User: A lone tryptophan ends the target chain, beside a sheet rich in acidic side chains. The target is a DUF306 domain-containing protein from Pseudomonadota, and the binder is an 88-residue minibinder.

Target: MDFQSFLANGQVSVAFGTTYEALPEGFKTIRRHDIDKASGAFALYPDGIELLFEDGRLCLVQYEIARLGTLRLAGNIITGRTSLQDFKGYLDALRISYTECTQDDQQILVTTQHVKIYFENGMFATALKSW

Starting binder: MSSEEYIQQLLKDVQKMAEEMVAESPNLEKHARIMVLMTEAIIKEMKEGGEEMTEEAYKILKRRMKRRKTEAMEKVRREEAEAAEKNQ

Predicted complex (target, then binder):
Amino acid sequence: MDFQSFLANGQVSVAFGTTYEALPEGFKTIRRHDIDKASGAFALYPDGIELLFEDGRLCLVQYEIARLGTLRLAGNIITGRTSLQDFKGYLDALRISYTECTQDDQQILVTTQHVKIYFENGMFATALKSW
Amino acid sequence: MSSEEYIQQLLKDVQKMAEEMVAESPNLEKHARIMVLMTEAIIKEMKEGGEEMTEEAYKILKRRMKRRKTEAMEKVRREEAEAAEKNQ
Repeated sequence: MDFQSFLANGQVSVAFGTTYEALPEGFKTIRRHDIDKASGAFALYPDGIELLFEDGRLCLVQYEIARLGTLRLAGNIITGRTSLQDFKGYLDALRISYTECTQDDQQILVTTQHVKIYFENGMFATALKSW
Repeated sequence: MSSEEYIQQLLKDVQKMAEEMVAESPNLEKHARIMVLMTEAIIKEMKEGGEEMTEEAYKILKRRMKRRKTEAMEKVRREEAEAAEKNQ
């Protein structure tokens, strides 16, 4: 599942609201991390990408750099040391629109497709979308 | 701080986040429970794997849970607003 497509289009390889049973077979061989059976909460980490399910349905996709190590964007390698300014430059080069805000001392870029990109101490931490 | 001290601090931090969520809305109770259970599961896996809770791991996990709190609060606030609109 491509990080650039996620940022640009809000696209994931599986649709939000999809149940575990409806997942392609390749996802069913991935370790399922059960959190709370009563509320249908569990997670899958295909290639280190977090797919969080609540009520049995996909509700959050997250690319956390501490888990993934590296990503690619606009032909550049993205790490946990990628600065906010460099990241903005990459988004601009791809013509991905965003707004910027701050919450709890974290800088956040929010794309027009509702992907939130968090920076801690000016460095990339995670990108996520919830449904 | 020792590994066990960081573990206890993380549990305390997450419990406080959970209490703050439920105080904001009873509709956040499920999400607050999930966050506590996630934290407990992470700690259990660390202990079973013989891993120590470092200061860096503690900071990463605390920030991760804070972001989950924010996302849950935004989701529930949106759902409550939609429900209020339907009752008009």

How do they meet?

Expert: The binder lays its second and third helices across that sheet. Every structure and binding outcome here is computed rather than measured.

User: Binder Leu37 rests on target Asp36, while binder Arg67 contacts target Glu64, Gln106, Tyr118, Glu120 and Thr126. Is a variant with arginine in place of Leu37 and lysine in place of Arg67 a stronger binder?

Expert: No, it is predicted to be equivalent, so the start stays. The arginine covers target Ile35 and Asp36. The lysine loses target Glu64 and Gln106 but keeps the Glu120 salt bridge and nearby packing, which may suffice.

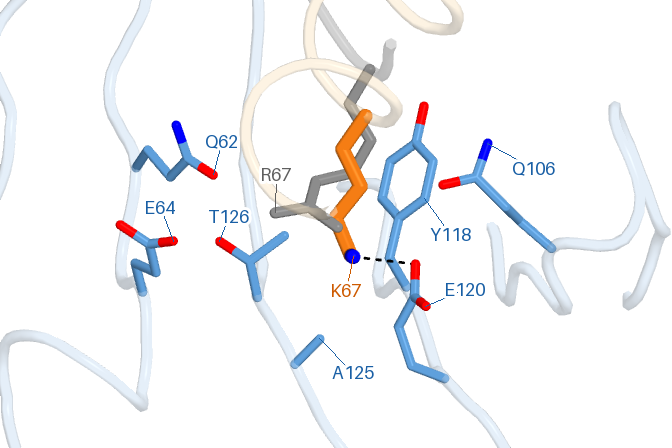
Lysine in place of Arg67 near target Tyr118 and Glu120, with the old side chain gray, the new one orange and target residues blue. Each close-up shows one of several predicted models, with close polar atoms joined by dashes; the text goes by what most predictions agree on, which may be fewer bonds.

User: Binder Arg63, on the third helix, forms a salt bridge with target Glu120. What would you expect from asparagine in its place?

Expert: Expect stronger binding, probably, and this becomes the best design so far. Asparagine hydrogen-bonds to the same glutamate, and binder Ile60 meets target Ala66. The shorter side chain may let the helix settle differently, though some contacts elsewhere disappear.

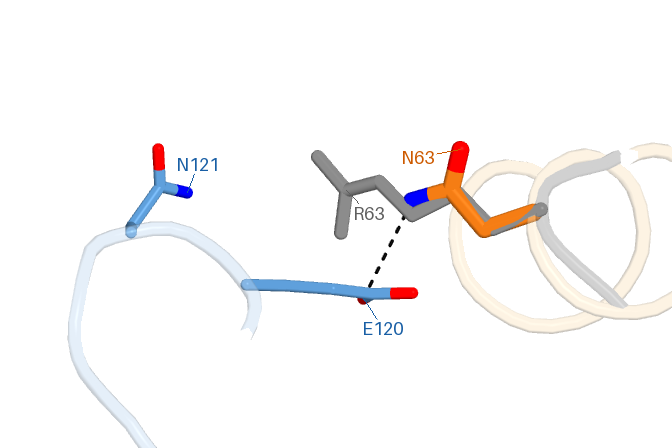
Asparagine in place of Arg63, beside target Glu120 and Asn121.

User: Binder Arg64 pairs with target Glu64 but lies near the target's own positive Arg67. Binder Arg67 bridges target Glu64 and Glu120. True or false: tyrosine in place of Arg64, with glutamine in place of Arg67, would favor binding.

Expert: False; predicted binding is about the same, and neither is kept. Tyrosine hydrogen-bonds to target Glu50 and glutamine to target Glu120, perhaps offsetting the lost salt bridges.

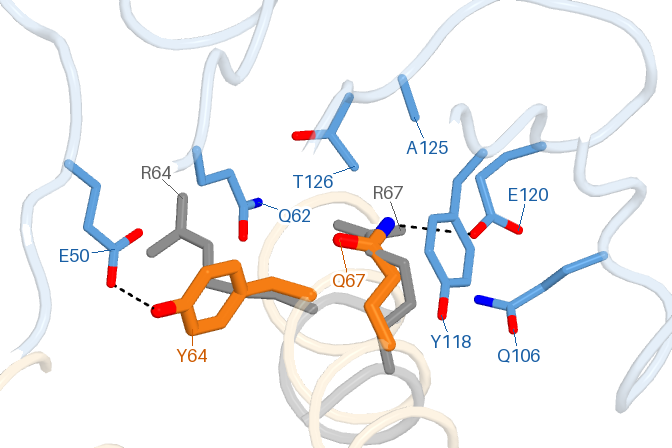
Tyrosine in place of Arg64 and glutamine in place of Arg67, near target Glu50, Tyr118 and Glu120.

User: Binder Arg68 pairs with target Glu50. Binder Glu71 pairs with target Lys116 and hydrogen-bonds to Tyr118 and Ser130. Does lysine in place of each give a stronger binder?

Expert: No, it is predicted to be far weaker, and both are dropped. Binder Lys68 keeps its salt bridge, but Lys71 merely rests against target Ser130. Reversing the charge beside target Lys116 is the likely cause, though neither replacement is tried alone.

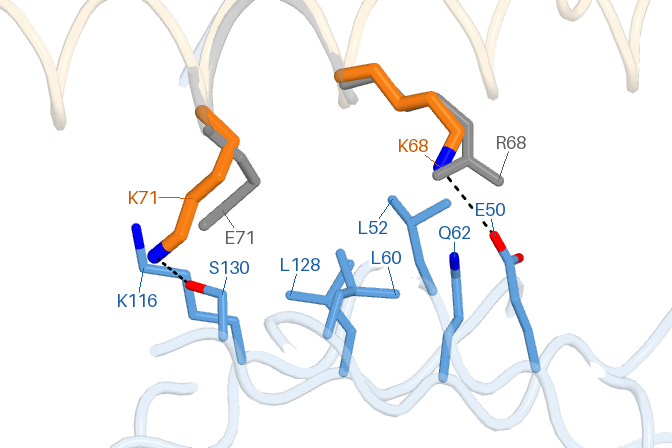
Lysines in place of Arg68 and Glu71, near target Glu50, Lys116 and Ser130.

User: What would you expect from lysine in place of Arg64, which pairs with target Glu64 near target Arg67?

Expert: Stronger binding is predicted, and the lysine carries forward. It bridges both target Glu50 and Glu64, with no close approach to target Arg67. Either the added pairing or reduced repulsion could be responsible.

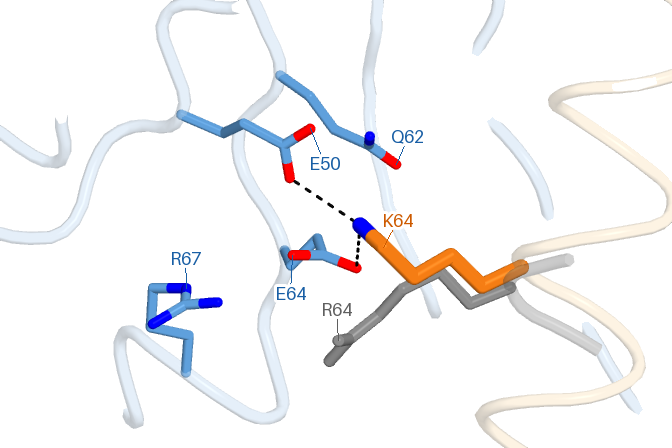
Lysine in place of Arg64, among target Glu50, Glu64 and Arg67.

User: True or false: valine in place of Leu37, which leans on target Asp36 from the second helix, would favor binding.

Expert: False; it is predicted to weaken binding, so leucine stays. Valine touches target Ile35 instead, and binder Glu45 loses a hydrogen bond to target His33. Short and beta-branched, valine probably lacks the reach and suits a helix less well.

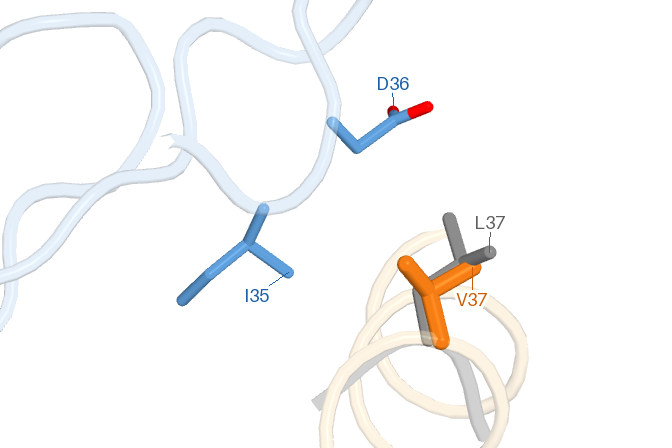
Valine in place of Leu37, beside target Ile35 and Asp36.

User: Is binding stronger with methionine in place of Leu37, at that same contact with target Asp36?

Expert: No, it is modelled as equivalent, and leucine remains. Methionine touches both target Ile35 and Asp36, as arginine does, supporting the idea that reach matters.

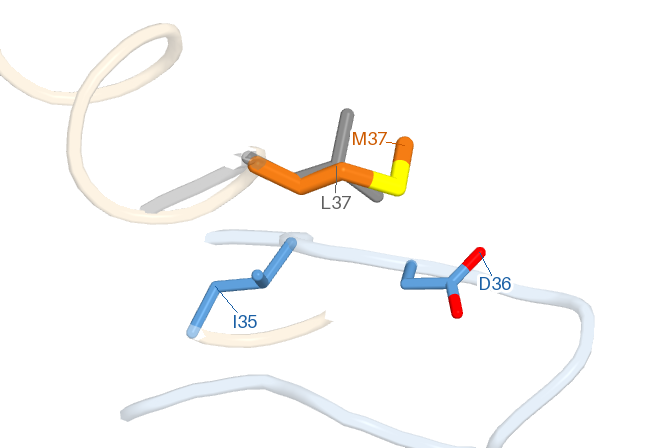
Methionine in place of Leu37, beside target Ile35 and Asp36.

User: Binder Arg33 pairs with target Asp36, and binder Met38 lies against target Ile35 and Leu52. What would you expect from tryptophan in place of Arg33 and alanine in place of Met38?

Expert: Expect roughly unchanged binding, so neither is adopted. Tryptophan only grazes target Asp36, and alanine retains just Ile35. Binder Arg68 now covers target Leu52, possibly compensating.

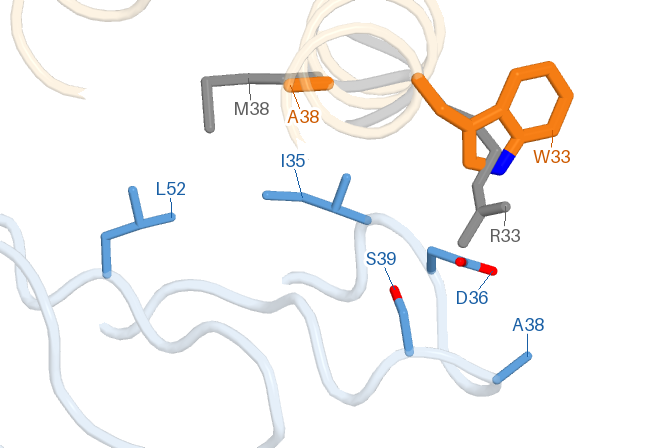
Tryptophan in place of Arg33 and alanine in place of Met38, near target Ile35, Asp36 and Leu52.

User: True or false: lysine in place of Arg33, the partner of target Asp36, would favor binding.

Expert: False; computed binding is essentially unaffected, and arginine stays. Lysine finds no lasting partner, suggesting that this salt bridge contributes little.

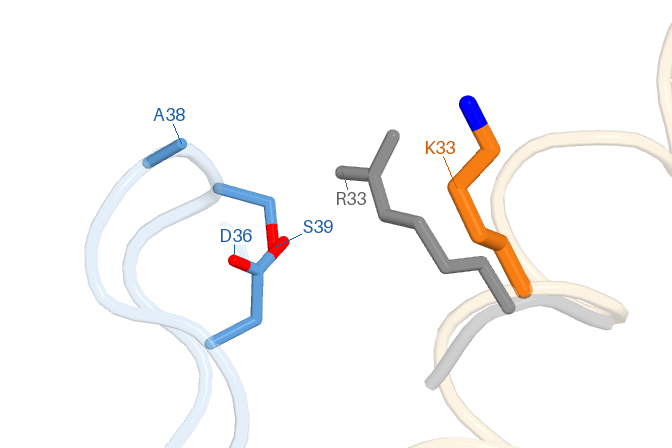
Lysine in place of Arg33, near target Asp36, Ala38 and Ser39.

User: Binder Lys75 only brushes target Glu54, Cys59 and Trp131. Is the variant with histidine in its place stronger?

Expert: No, it is predicted to be equivalent and is set aside. Histidine lies against target Trp131, but that ring contact apparently adds little.

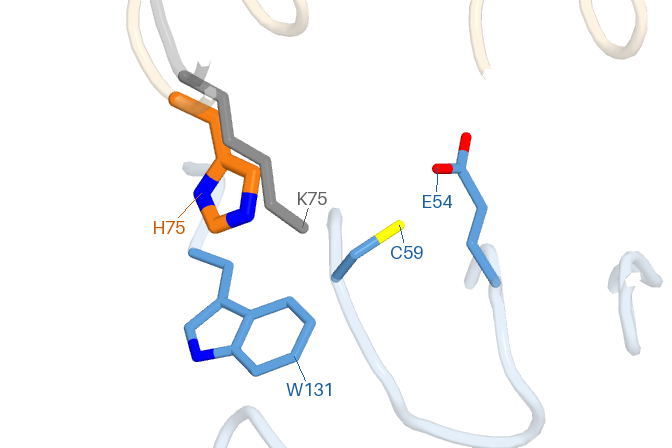
Histidine in place of Lys75, near target Glu54, Cys59 and Trp131.

User: Binder Lys30 touches Ser39 and pairs with Asp55, both in target loops. What would you expect from histidine in its place?

Expert: Expect much the same binding, with lysine retained. Histidine hardly reaches either residue, so these loop contacts seem dispensable.

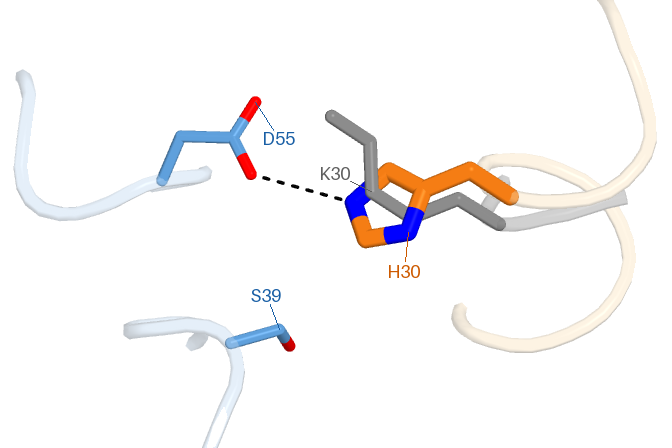
Histidine in place of Lys30, near target Ser39 and Asp55.

User: Binder Ile34 sits against target Ala41 and Glu54. True or false: leucine in its place would favor binding.

Expert: False; the prediction is about level, so isoleucine stays. Leucine makes the same two contacts, plausibly because it offers similar nonpolar bulk.

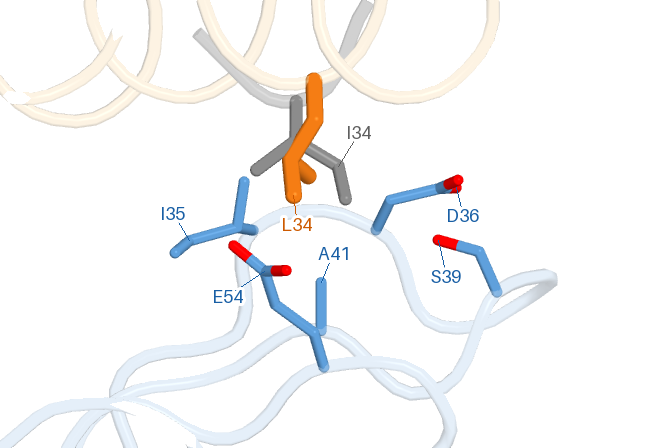
Leucine in place of Ile34, near target Ala41 and Glu54.

User: Is binding stronger with threonine in place of Lys30, the neighbor of target Ser39 and Asp55?

Expert: No, it is modelled as equivalent, and lysine remains. Threonine skims target Ser39 and forms no salt bridge. Water competes well for exposed charges, which may explain the tolerance.

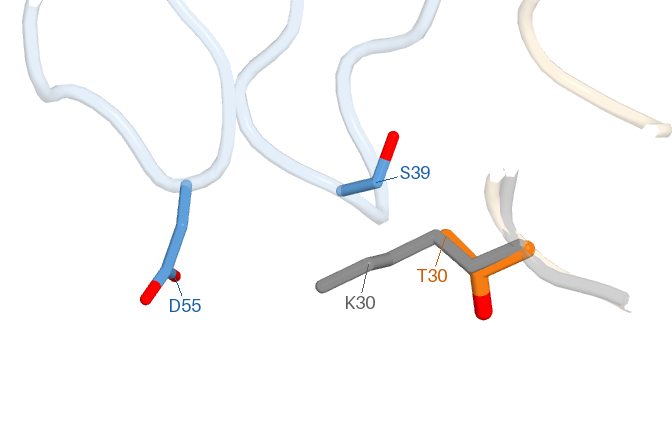
Threonine in place of Lys30, near target Ser39 and Asp55.

User: What would you expect from glycine in place of Lys64, which bridges target Glu50 and Glu64?

Expert: Expect roughly unchanged binding; lysine is kept. Glycine makes no persistent contact, so lysine's advantage may come more from removing arginine than from adding a bridge. The tyrosine variant also removes that arginine without a gain, but its second replacement clouds the comparison.

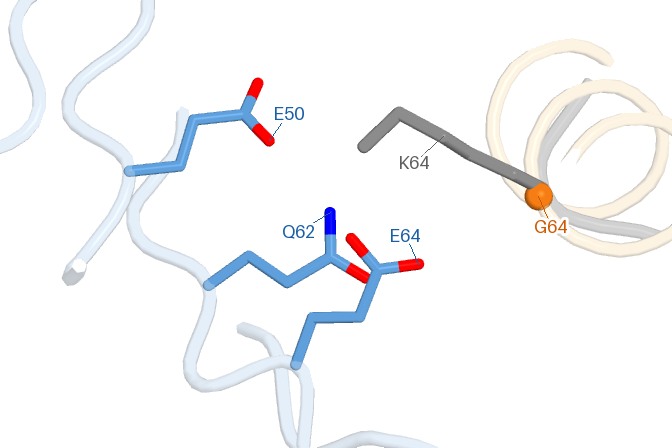
Glycine in place of Lys64, near target Glu50, Gln62 and Glu64.

User: In the best design so far, binder Arg67 contacts target Gln106, Tyr118, Glu120 and Thr126, while binder Arg68 pairs with target Glu54. True or false: threonine in place of Arg67, with tyrosine in place of Arg68, would favor binding.

Expert: True, by prediction, and both carry forward. Threonine hydrogen-bonds to target Gln106 and touches Tyr118. Tyrosine lies against target Leu52 and Trp131 and hydrogen-bonds to Glu54, while binder His31 also meets that tryptophan. Covering this nonpolar patch may outweigh two lost salt bridges, though the credit belongs to the pair.

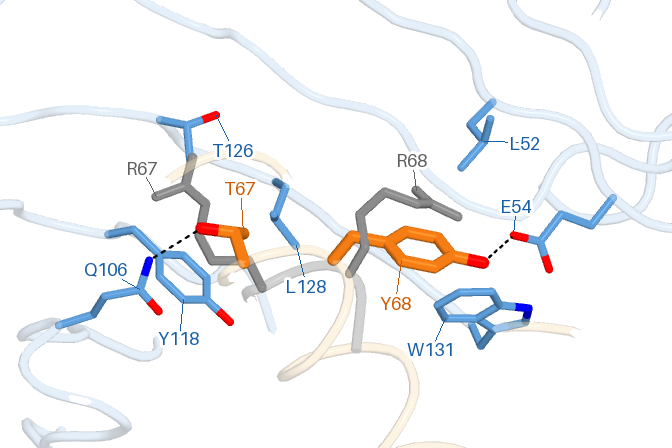
Threonine in place of Arg67 and tyrosine in place of Arg68, near target Leu52, Glu54, Gln106 and Trp131.

User: Binder Lys75 now rests on target Trp131. Is the variant with arginine in its place stronger?

Expert: No, predicted binding is equivalent, and lysine stays. Arginine pairs with target Glu54, but binder His31 and Tyr68 lose contact with the tryptophan, perhaps an even trade.

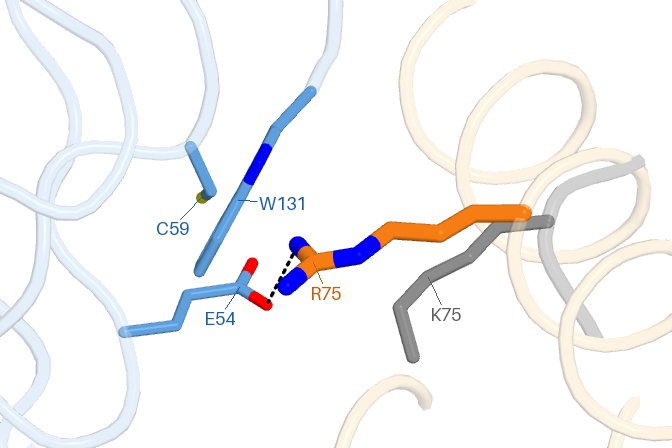
Arginine in place of Lys75, near target Glu54 and Trp131.

User: Which design is best overall?

Expert: The one carrying Asn63, Lys64, Thr67 and Tyr68. It is predicted to bind far better than the start, with a confidently modelled interface.

Its sequence: MSSEEYIQQLLKDVQKMAEEMVAESPNLEKHARIMVLMTEAIIKEMKEGGEEMTEEAYKILKNKMKTYKTEAMEKVRREEAEAAEKNQ

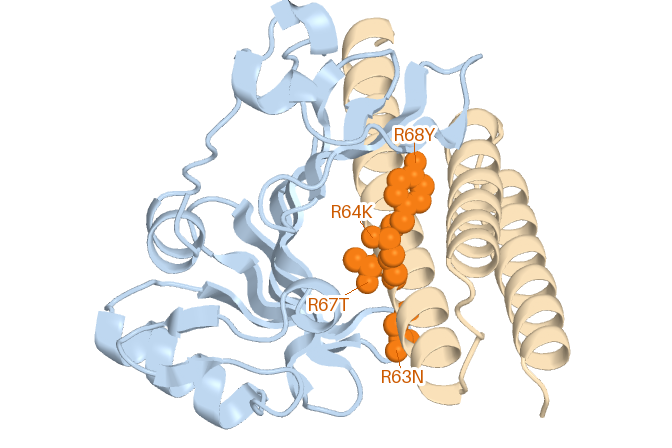
The final complex, with the target pale blue, the binder pale orange and side chains that differ from the start as orange spheres.

User: What does this target want from a binder?

Expert: Despite the acidic site, the predictions favor fewer arginines on the binder's third helix. They favor a short hydrogen-bonding residue at 63 and lysine over arginine at 64, where glycine also serves. They also favor a small polar residue at 67 together with tyrosine at 68, facing target Leu52 and Trp131. Glutamate at binder position 71 appears central, meeting target Lys116, Tyr118 and Ser130.

On the second helix, they favor a side chain at 37 long enough to reach target Asp36. Binder positions 30, 33, 34, 38 and 75 tolerate the replacements tried. The choices to avoid are valine at 37 and paired lysines at 68 and 71, where positive charge beside target Lys116 is the likelier liability.